A serine sits where a loop turns into a helix on the target, a bacterial SiaC family regulatory phosphoprotein domain-containing protein. Beside it lies a hydrophobic patch with an acidic border, and a 77-residue helical minibinder is modelled across this site.

Target sequence: MENIKIEATDRSPEIDFDFANNKFNLRGESYPEDVTAFYGPVVAKLEEHLGNQDGAAIAFNFELIYFNSSSAKILMGLFDLLDDTADDGNEVTITWAYEEEDDNMQELGEEFGEDLENAKFVLKEIAT

Starting binder: SRERKKAKFRASILKYREKFPDYAPVFDRLLALFDAGDPANDGEFLAIARDGADHAPDDNVRRAFIALFLQHYRIAN

Here is the predicted structure of the unmutated complex.
């Protein structure tokens, strides 16, 4: 699967999906005008790739400064996909990075991670 | 458990009501919808939470509504 690199815009995050090394990154702000058009293609490729993994070590890092409600739904779907991938016999680590003193972003990460059953979840404070 | 999530959710509504007093009428409405316990109210709750998440002028208020949106979605699903 060919790697995906999308540069951040005013409304959408940087996406850096390294399929060869199973290292995935979402970084920045997320309130795209059309959430489905932005995320649909990249989530479809991610889902295809993850479905072919067996016994793999997989790392997904979220470093979001802000996101709107439509993006929050995508993020919930990504957490479910990653948890299912772990359930399928992979070692999945999800890292939620948040800026120092951003208690709201920390709480949002805890919310996403609360229902995970199989993936490892790591909260990571970033010094600002 | 689902009951633990509901208790945490109700506490979050009250916490944000205290933290953002200018929005107390909105959080009071959300609390009333939550306490009614009627699935028919889910659409109104989510619409109010989404509107705050996407349109409130204060970033901290927007993030509070995102948190409530997520908590509601997880309990309903």

All structures and binding effects here come from computation, not experiment. Each mutant is made from the best design so far, the incumbent, and compared with it. Mutations always refer to the binder.

## Leu70Lys

Leu70, on the binder's fourth helix, rests against the target's Ala72, Met76 and Phe112. With Leu70Lys, predicted binding improves, and the mutant becomes the incumbent.

Lysine still touches Met76 and Phe112, and adds a salt bridge to target Asp115 and a hydrogen bond to the backbone of target Glu111. Neighboring contacts shift, with binder Lys5 giving up Asp115. A hydrocarbon stem with a charged tip probably suits this boundary between hydrophobic and acidic surfaces.

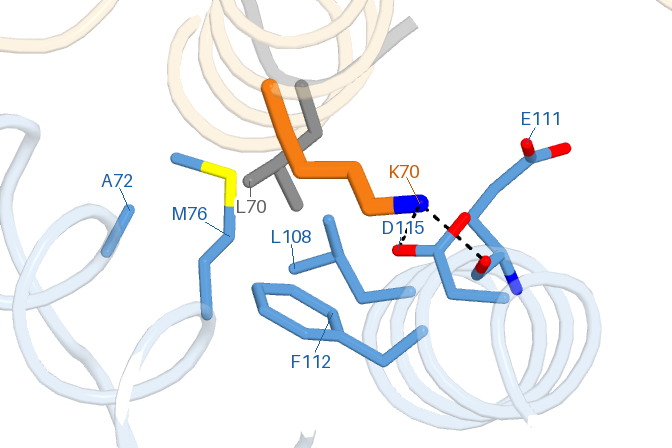
Leu70Lys near target Met76, Glu111, Phe112 and Asp115, with the old side chain gray, the new one orange and target residues blue. Throughout, dashed lines are the polar contacts of just the one model drawn; the text goes by what most predictions agree on, which may be fewer bonds.

## Lys8Tyr

Lys8, on the binder's first helix, forms a salt bridge with target Glu114. Swapped into the incumbent, Lys8Tyr leaves computed binding about the same and is not kept.

The tyrosine hydrogen-bonds to target Glu111, so one polar interaction may simply compensate for another.

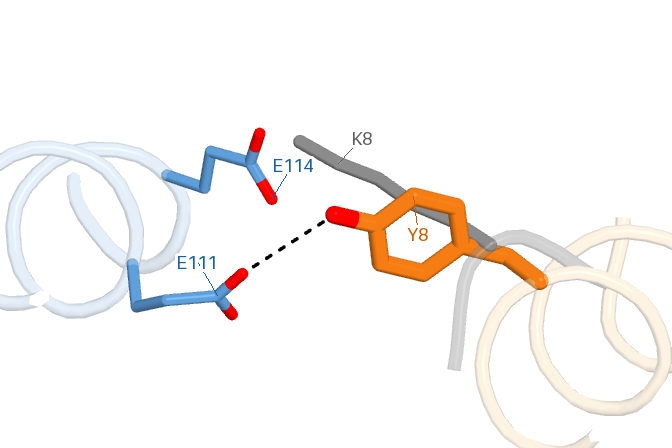
Lys8Tyr beside target Glu111 and Glu114.

## Asp54His

Asp54, on the binder's third helix, hydrogen-bonds to both the backbone and side chain of target Ser69. Modelling suggests that Asp54His severely hinders recognition of the target, so aspartate stays.

The mutant cannot be placed reliably. A bulky, largely neutral ring is probably a poor substitute for a compact carboxylate accepting hydrogen bonds at the start of a helix.

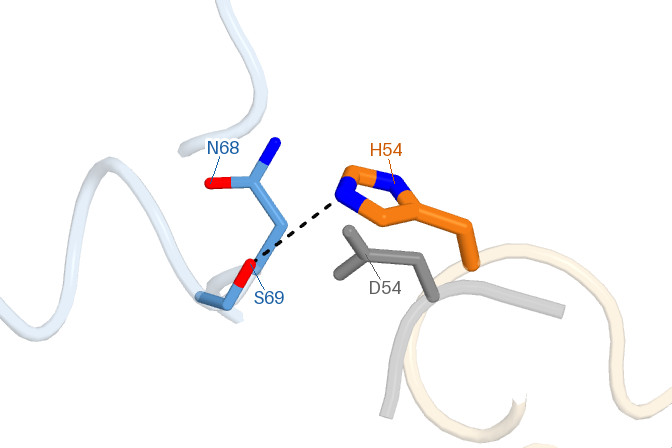
Asp54His beside target Asn68 and Ser69.

## Tyr16Ala/Asp54Ala/Arg63Lys

Binder Tyr16, on the first helix, hydrogen-bonds to target Glu107, while Asp54 holds target Ser69. Binder Arg63, on the fourth helix, pairs with the target's Asp102, bonds to its Ile65 backbone and touches its Asn104 and Leu108. There is reason to expect that Tyr16Ala/Asp54Ala/Arg63Lys makes binding much weaker, and the incumbent stands.

No dependable structure emerges. Both alanines remove hydrogen-bonding groups, but the loss cannot be assigned to any one mutation.

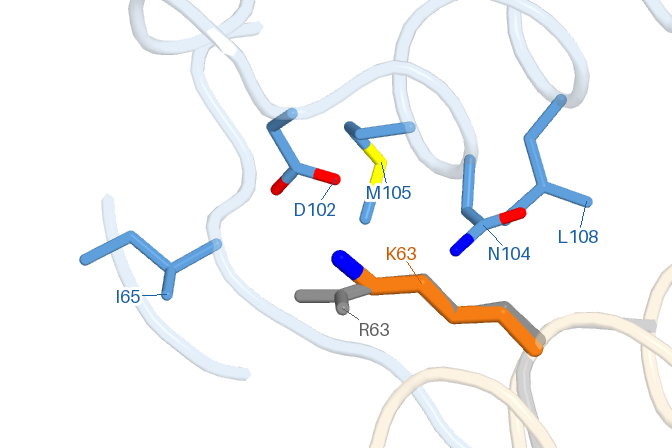
Arg63Lys laid onto the incumbent's pose, near target Ile65, Asp102, Asn104 and Leu108.

## Asp54Asn

Asp54Asn turns the carboxylate that holds target Ser69 into an amide of similar size. The predicted effect on binding is detrimental, and the mutation is dropped.

Its contacts are uncertain. Asparagine costs less than histidine did, which suggests that shape helps here but that the charge, or the full ability to accept hydrogen bonds, also matters.

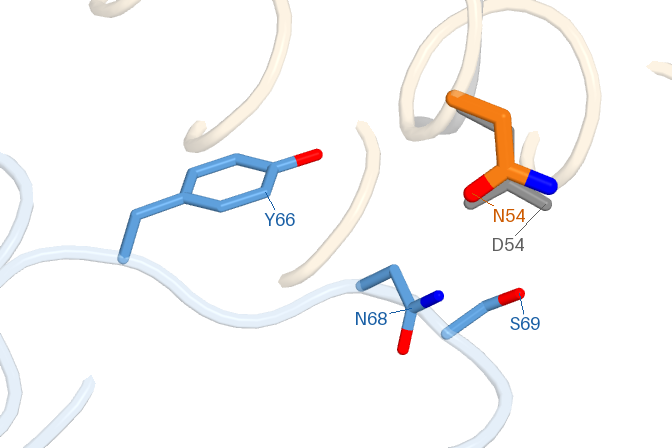
Asp54Asn near target Tyr66, Asn68 and Ser69.

## Tyr16Thr

Tyr16Thr replaces the phenol bonded to target Glu107 with a small alcohol. Predicted binding deteriorates sharply, so tyrosine remains.

The model settles on no clear arrangement. Threonine has a hydroxyl too, but probably lacks the reach to deliver it to the glutamate.

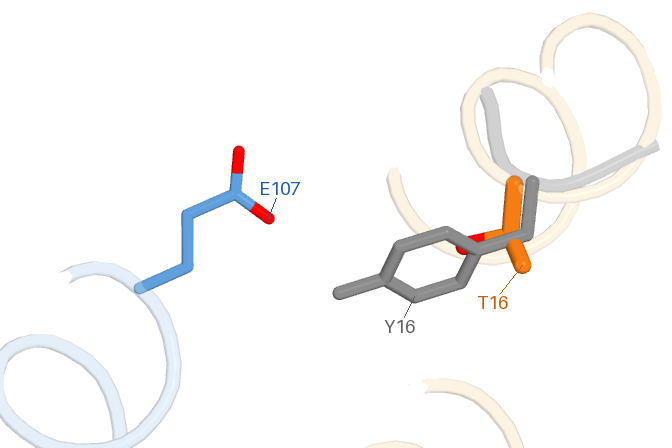
Tyr16Thr laid onto the incumbent's pose, with target Glu107.

## Arg74Glu

Arg74, on the binder's fourth helix, forms salt bridges with target Asp80 and Asp115, and lies against target Met76 while bonding to its backbone. Introduced into the incumbent, Arg74Glu impairs modelled binding and is set aside.

The new geometry is unresolved, but a negative charge between two aspartates would likely turn attraction into repulsion.

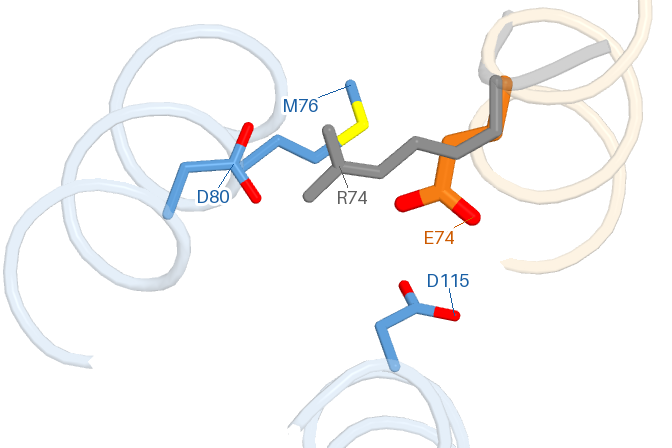
Arg74Glu near target Met76, Asp80 and Asp115.

## Tyr16Leu/Asn60Leu/Arg74Lys

Binder Asn60, on the fourth helix, touches and hydrogen-bonds to target Asn104, while Tyr16 and Arg74 engage the target's acidic border. The model suggests that Tyr16Leu/Asn60Leu/Arg74Lys greatly hinders recognition, and none of the mutations is kept.

There is no trustworthy pose to inspect. Leucine side chains cannot hydrogen-bond, and lysine keeps arginine's charge without its broad tip, so any of the three could contribute.

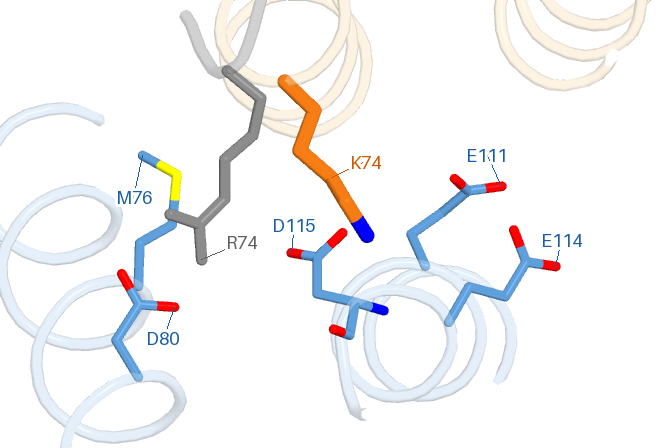
Arg74Lys laid onto the incumbent's pose, near target Met76, Asp80 and Asp115.

## Lys70Arg

Binder Lys70 lies across target Met76 and Phe112 to reach Asp115 and the Glu111 backbone. Lys70Arg can be expected to make binding much weaker, so lysine stays.

The charge is conserved, and no reliable contacts are available to explain the loss. The larger tip may be hard to accommodate among this incumbent's side chains.

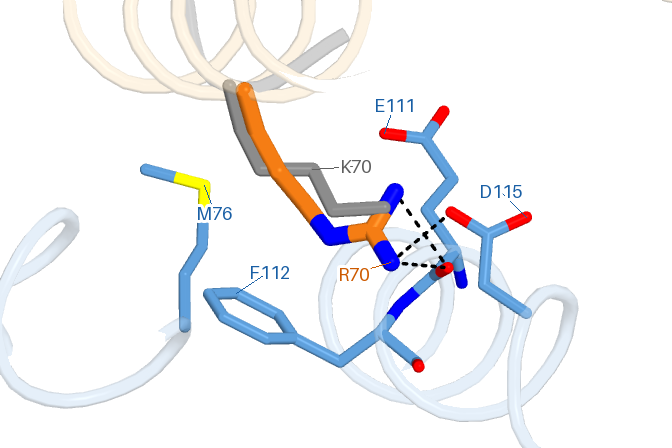
Lys70Arg among target Met76, Glu111, Phe112 and Asp115.

## Ala67Ile

Ala67, on the binder's fourth helix, only grazes target Leu108. The computed effect of Ala67Ile on binding is strongly favorable, making this the new incumbent.

Isoleucine nestles against target Glu107, Leu108 and Glu111. Binder Ile66 also gains contact with target Asn68 and Ser69, and binder Lys70 adds a salt bridge to Glu111. The larger side chain probably fills a gap and helps seat the helix.

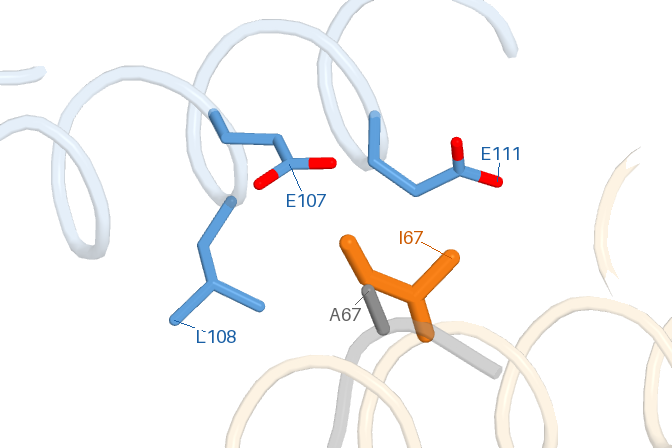
Ala67Ile beside target Glu107, Leu108 and Glu111.

## Tyr16Arg/Asn60Tyr/Ile66His

Binder Tyr16 and Asn60 hydrogen-bond to target Glu107 and Asn104, respectively. Ile66, on the binder's fourth helix, contacts target Phe67, Asn68, Ser69, Ala72 and Leu108. With Tyr16Arg/Asn60Tyr/Ile66His, predicted binding falls steeply, and the incumbent is retained.

The complex cannot be modelled with confidence. A polar histidine may fit poorly in a partly hydrophobic hollow, though its effect cannot be separated from the others.

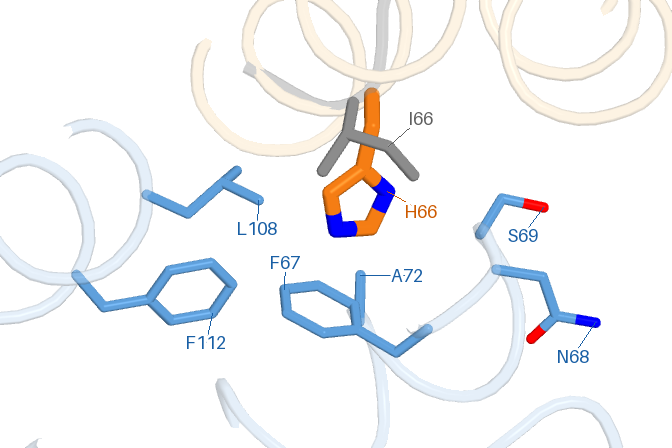
Ile66His laid onto the incumbent's pose, near target Phe67, Ala72, Leu108 and Phe112.

## Tyr16His

Tyr16His puts a smaller aromatic ring in place of the one bonded to target Glu107. In the incumbent, this change weakens computed binding and is not adopted.

Histidine makes only glancing contact with Glu107. As with threonine, insufficient reach is a plausible cause.

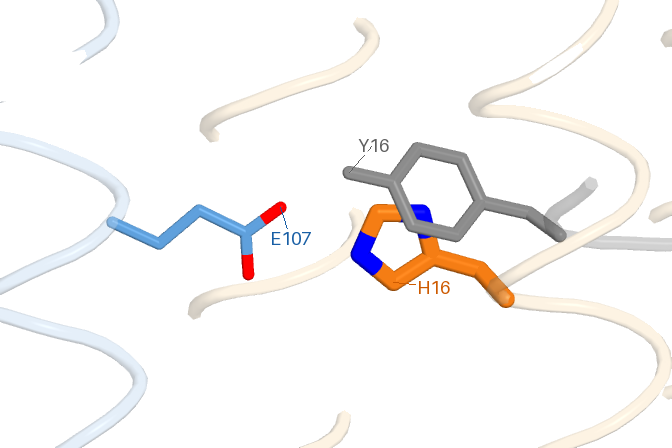
Tyr16His with target Glu107.

## Arg63Thr

In the present incumbent, binder Arg63 rests against target Asn104 and Leu108 without its earlier polar bonds. Modelling suggests that Arg63Thr enhances recognition, and the mutant takes over as incumbent.

Threonine touches the same residues, so the contacts do not explain the gain. A short side chain may offer similar packing with less flexibility to lose.

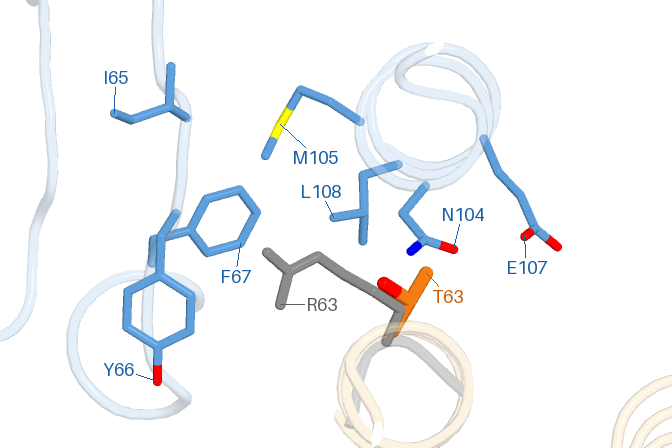
Arg63Thr near target Tyr66, Phe67, Asn104 and Leu108.

## Ile66Met

Binder Ile66 sits among target Phe67, Asn68, Ser69, Ala72 and Leu108. There is reason to expect that Ile66Met makes binding neither stronger nor weaker, so the incumbent is unchanged.

Methionine keeps the same partners, with some shifts nearby. The hollow appears to accept either hydrophobic shape.

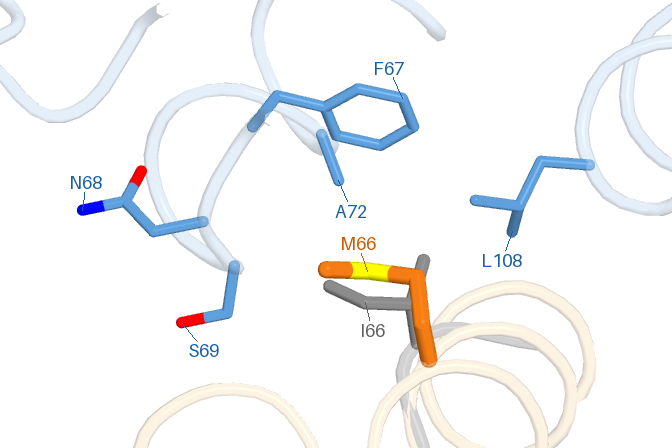
Ile66Met among target Phe67, Asn68, Ser69, Ala72 and Leu108.

## Phe45Ile/Arg50Ala/Ile66Met

On the binder's third helix, Phe45 has no lasting contact with the target and Arg50 just brushes target Ser69, while binder Ile66 occupies its hollow. The predicted effect of Phe45Ile/Arg50Ala/Ile66Met is favorable, and all three mutations enter the incumbent.

Ile45 and Ala50 engage the target no more than their predecessors, and Met66 keeps most of isoleucine's partners. Binder Phe69 gains contact with target Ala72 and Lys73, while binder Lys15 and Ile67 lose target Glu107 and Leu108, respectively. Since Ile66Met alone was neutral, the gain probably involves at least one third-helix change, perhaps through altered helix packing.

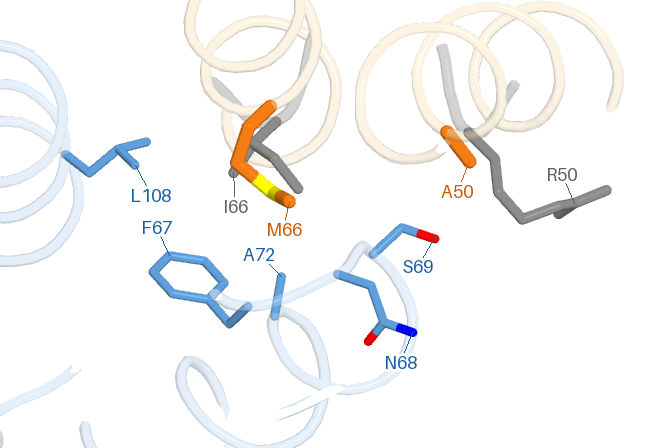
Ile66Met and Arg50Ala near target Phe67, Asn68, Ser69, Ala72 and Leu108.

## Ala50Lys

Binder Ala50 scarcely reaches target Ser69. Swapped into the incumbent, Ala50Lys does not appreciably alter predicted binding, so alanine stays.

Lysine lies against Ser69, as binder Met66 now does, while binder Phe69 loses target Ala72. The added contact seems to bring little net benefit.

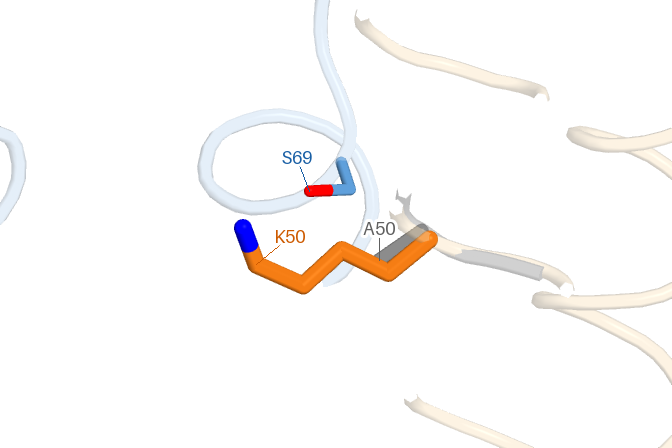
Ala50Lys beside target Ser69.

## Asp59His/Lys70Arg/Gln71Leu

On the binder's fourth helix, Asp59 hydrogen-bonds to target Asn104 and Gln71 to target Glu111, while Lys70 engages target Met76, Glu111, Phe112 and Asp115. The model suggests that Asp59His/Lys70Arg/Gln71Leu leaves recognition about the same, and the incumbent stands.

His59 bonds to target Asp102, and Leu71 only skims Glu111. Arg70 keeps lysine's contacts except the Glu111 salt bridge, while binder Arg4 pairs with target Glu111 and Glu114. Lys70Arg alone was very costly in an earlier incumbent, so its effect apparently depends on its surroundings.

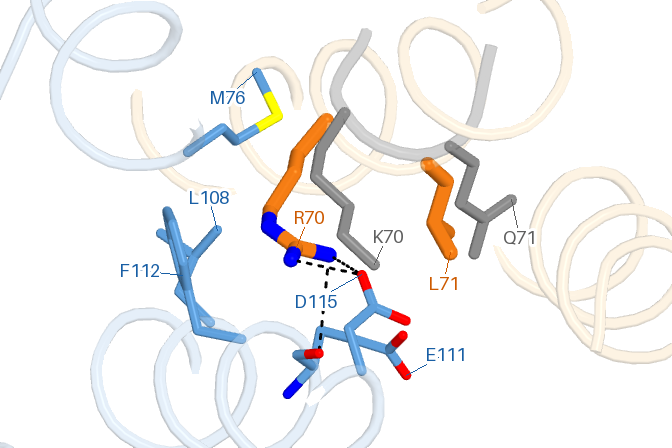
Lys70Arg and Gln71Leu near target Met76, Glu111, Phe112 and Asp115.

## The final design and what the predictions favor

The best design overall is Phe45Ile/Arg50Ala/Arg63Thr/Ile66Met/Ala67Ile/Leu70Lys. It is predicted to bind far better than the start, with a confidently modelled interface.

Final binder: SRERKKAKFRASILKYREKFPDYAPVFDRLLALFDAGDPANDGEILAIAADGADHAPDDNVRTAFMILFKQHYRIAN

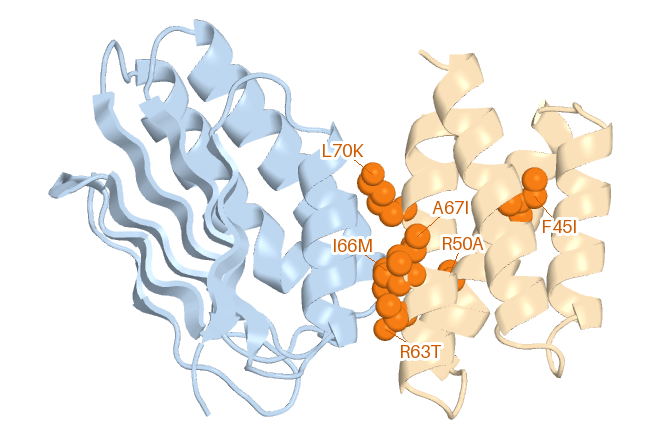
The final complex, with the target pale blue, the binder pale orange and side chains that differ from the start as orange spheres.

The predictions favor a binder whose fourth helix covers the hydrophobic patch, with isoleucine or methionine at position 66, isoleucine over alanine at 67 and compact threonine over arginine at 63. Binder Phe69 and Tyr73 extend this packing, though neither was varied. Toward the target's Asp80, Glu111 and Asp115, long positive side chains are favored: lysine at 70 and arginine at 74.

Away from that helix, the predictions favor aspartate at 54 for target Ser69 and tyrosine at 16 for target Glu107, while positions 8 and 50 tolerate the alternatives tried. They argue against replacing the carboxylate at 54, shortening the side chain at 16, placing an acid at 74 or assuming that arginine can always stand in for lysine at 70.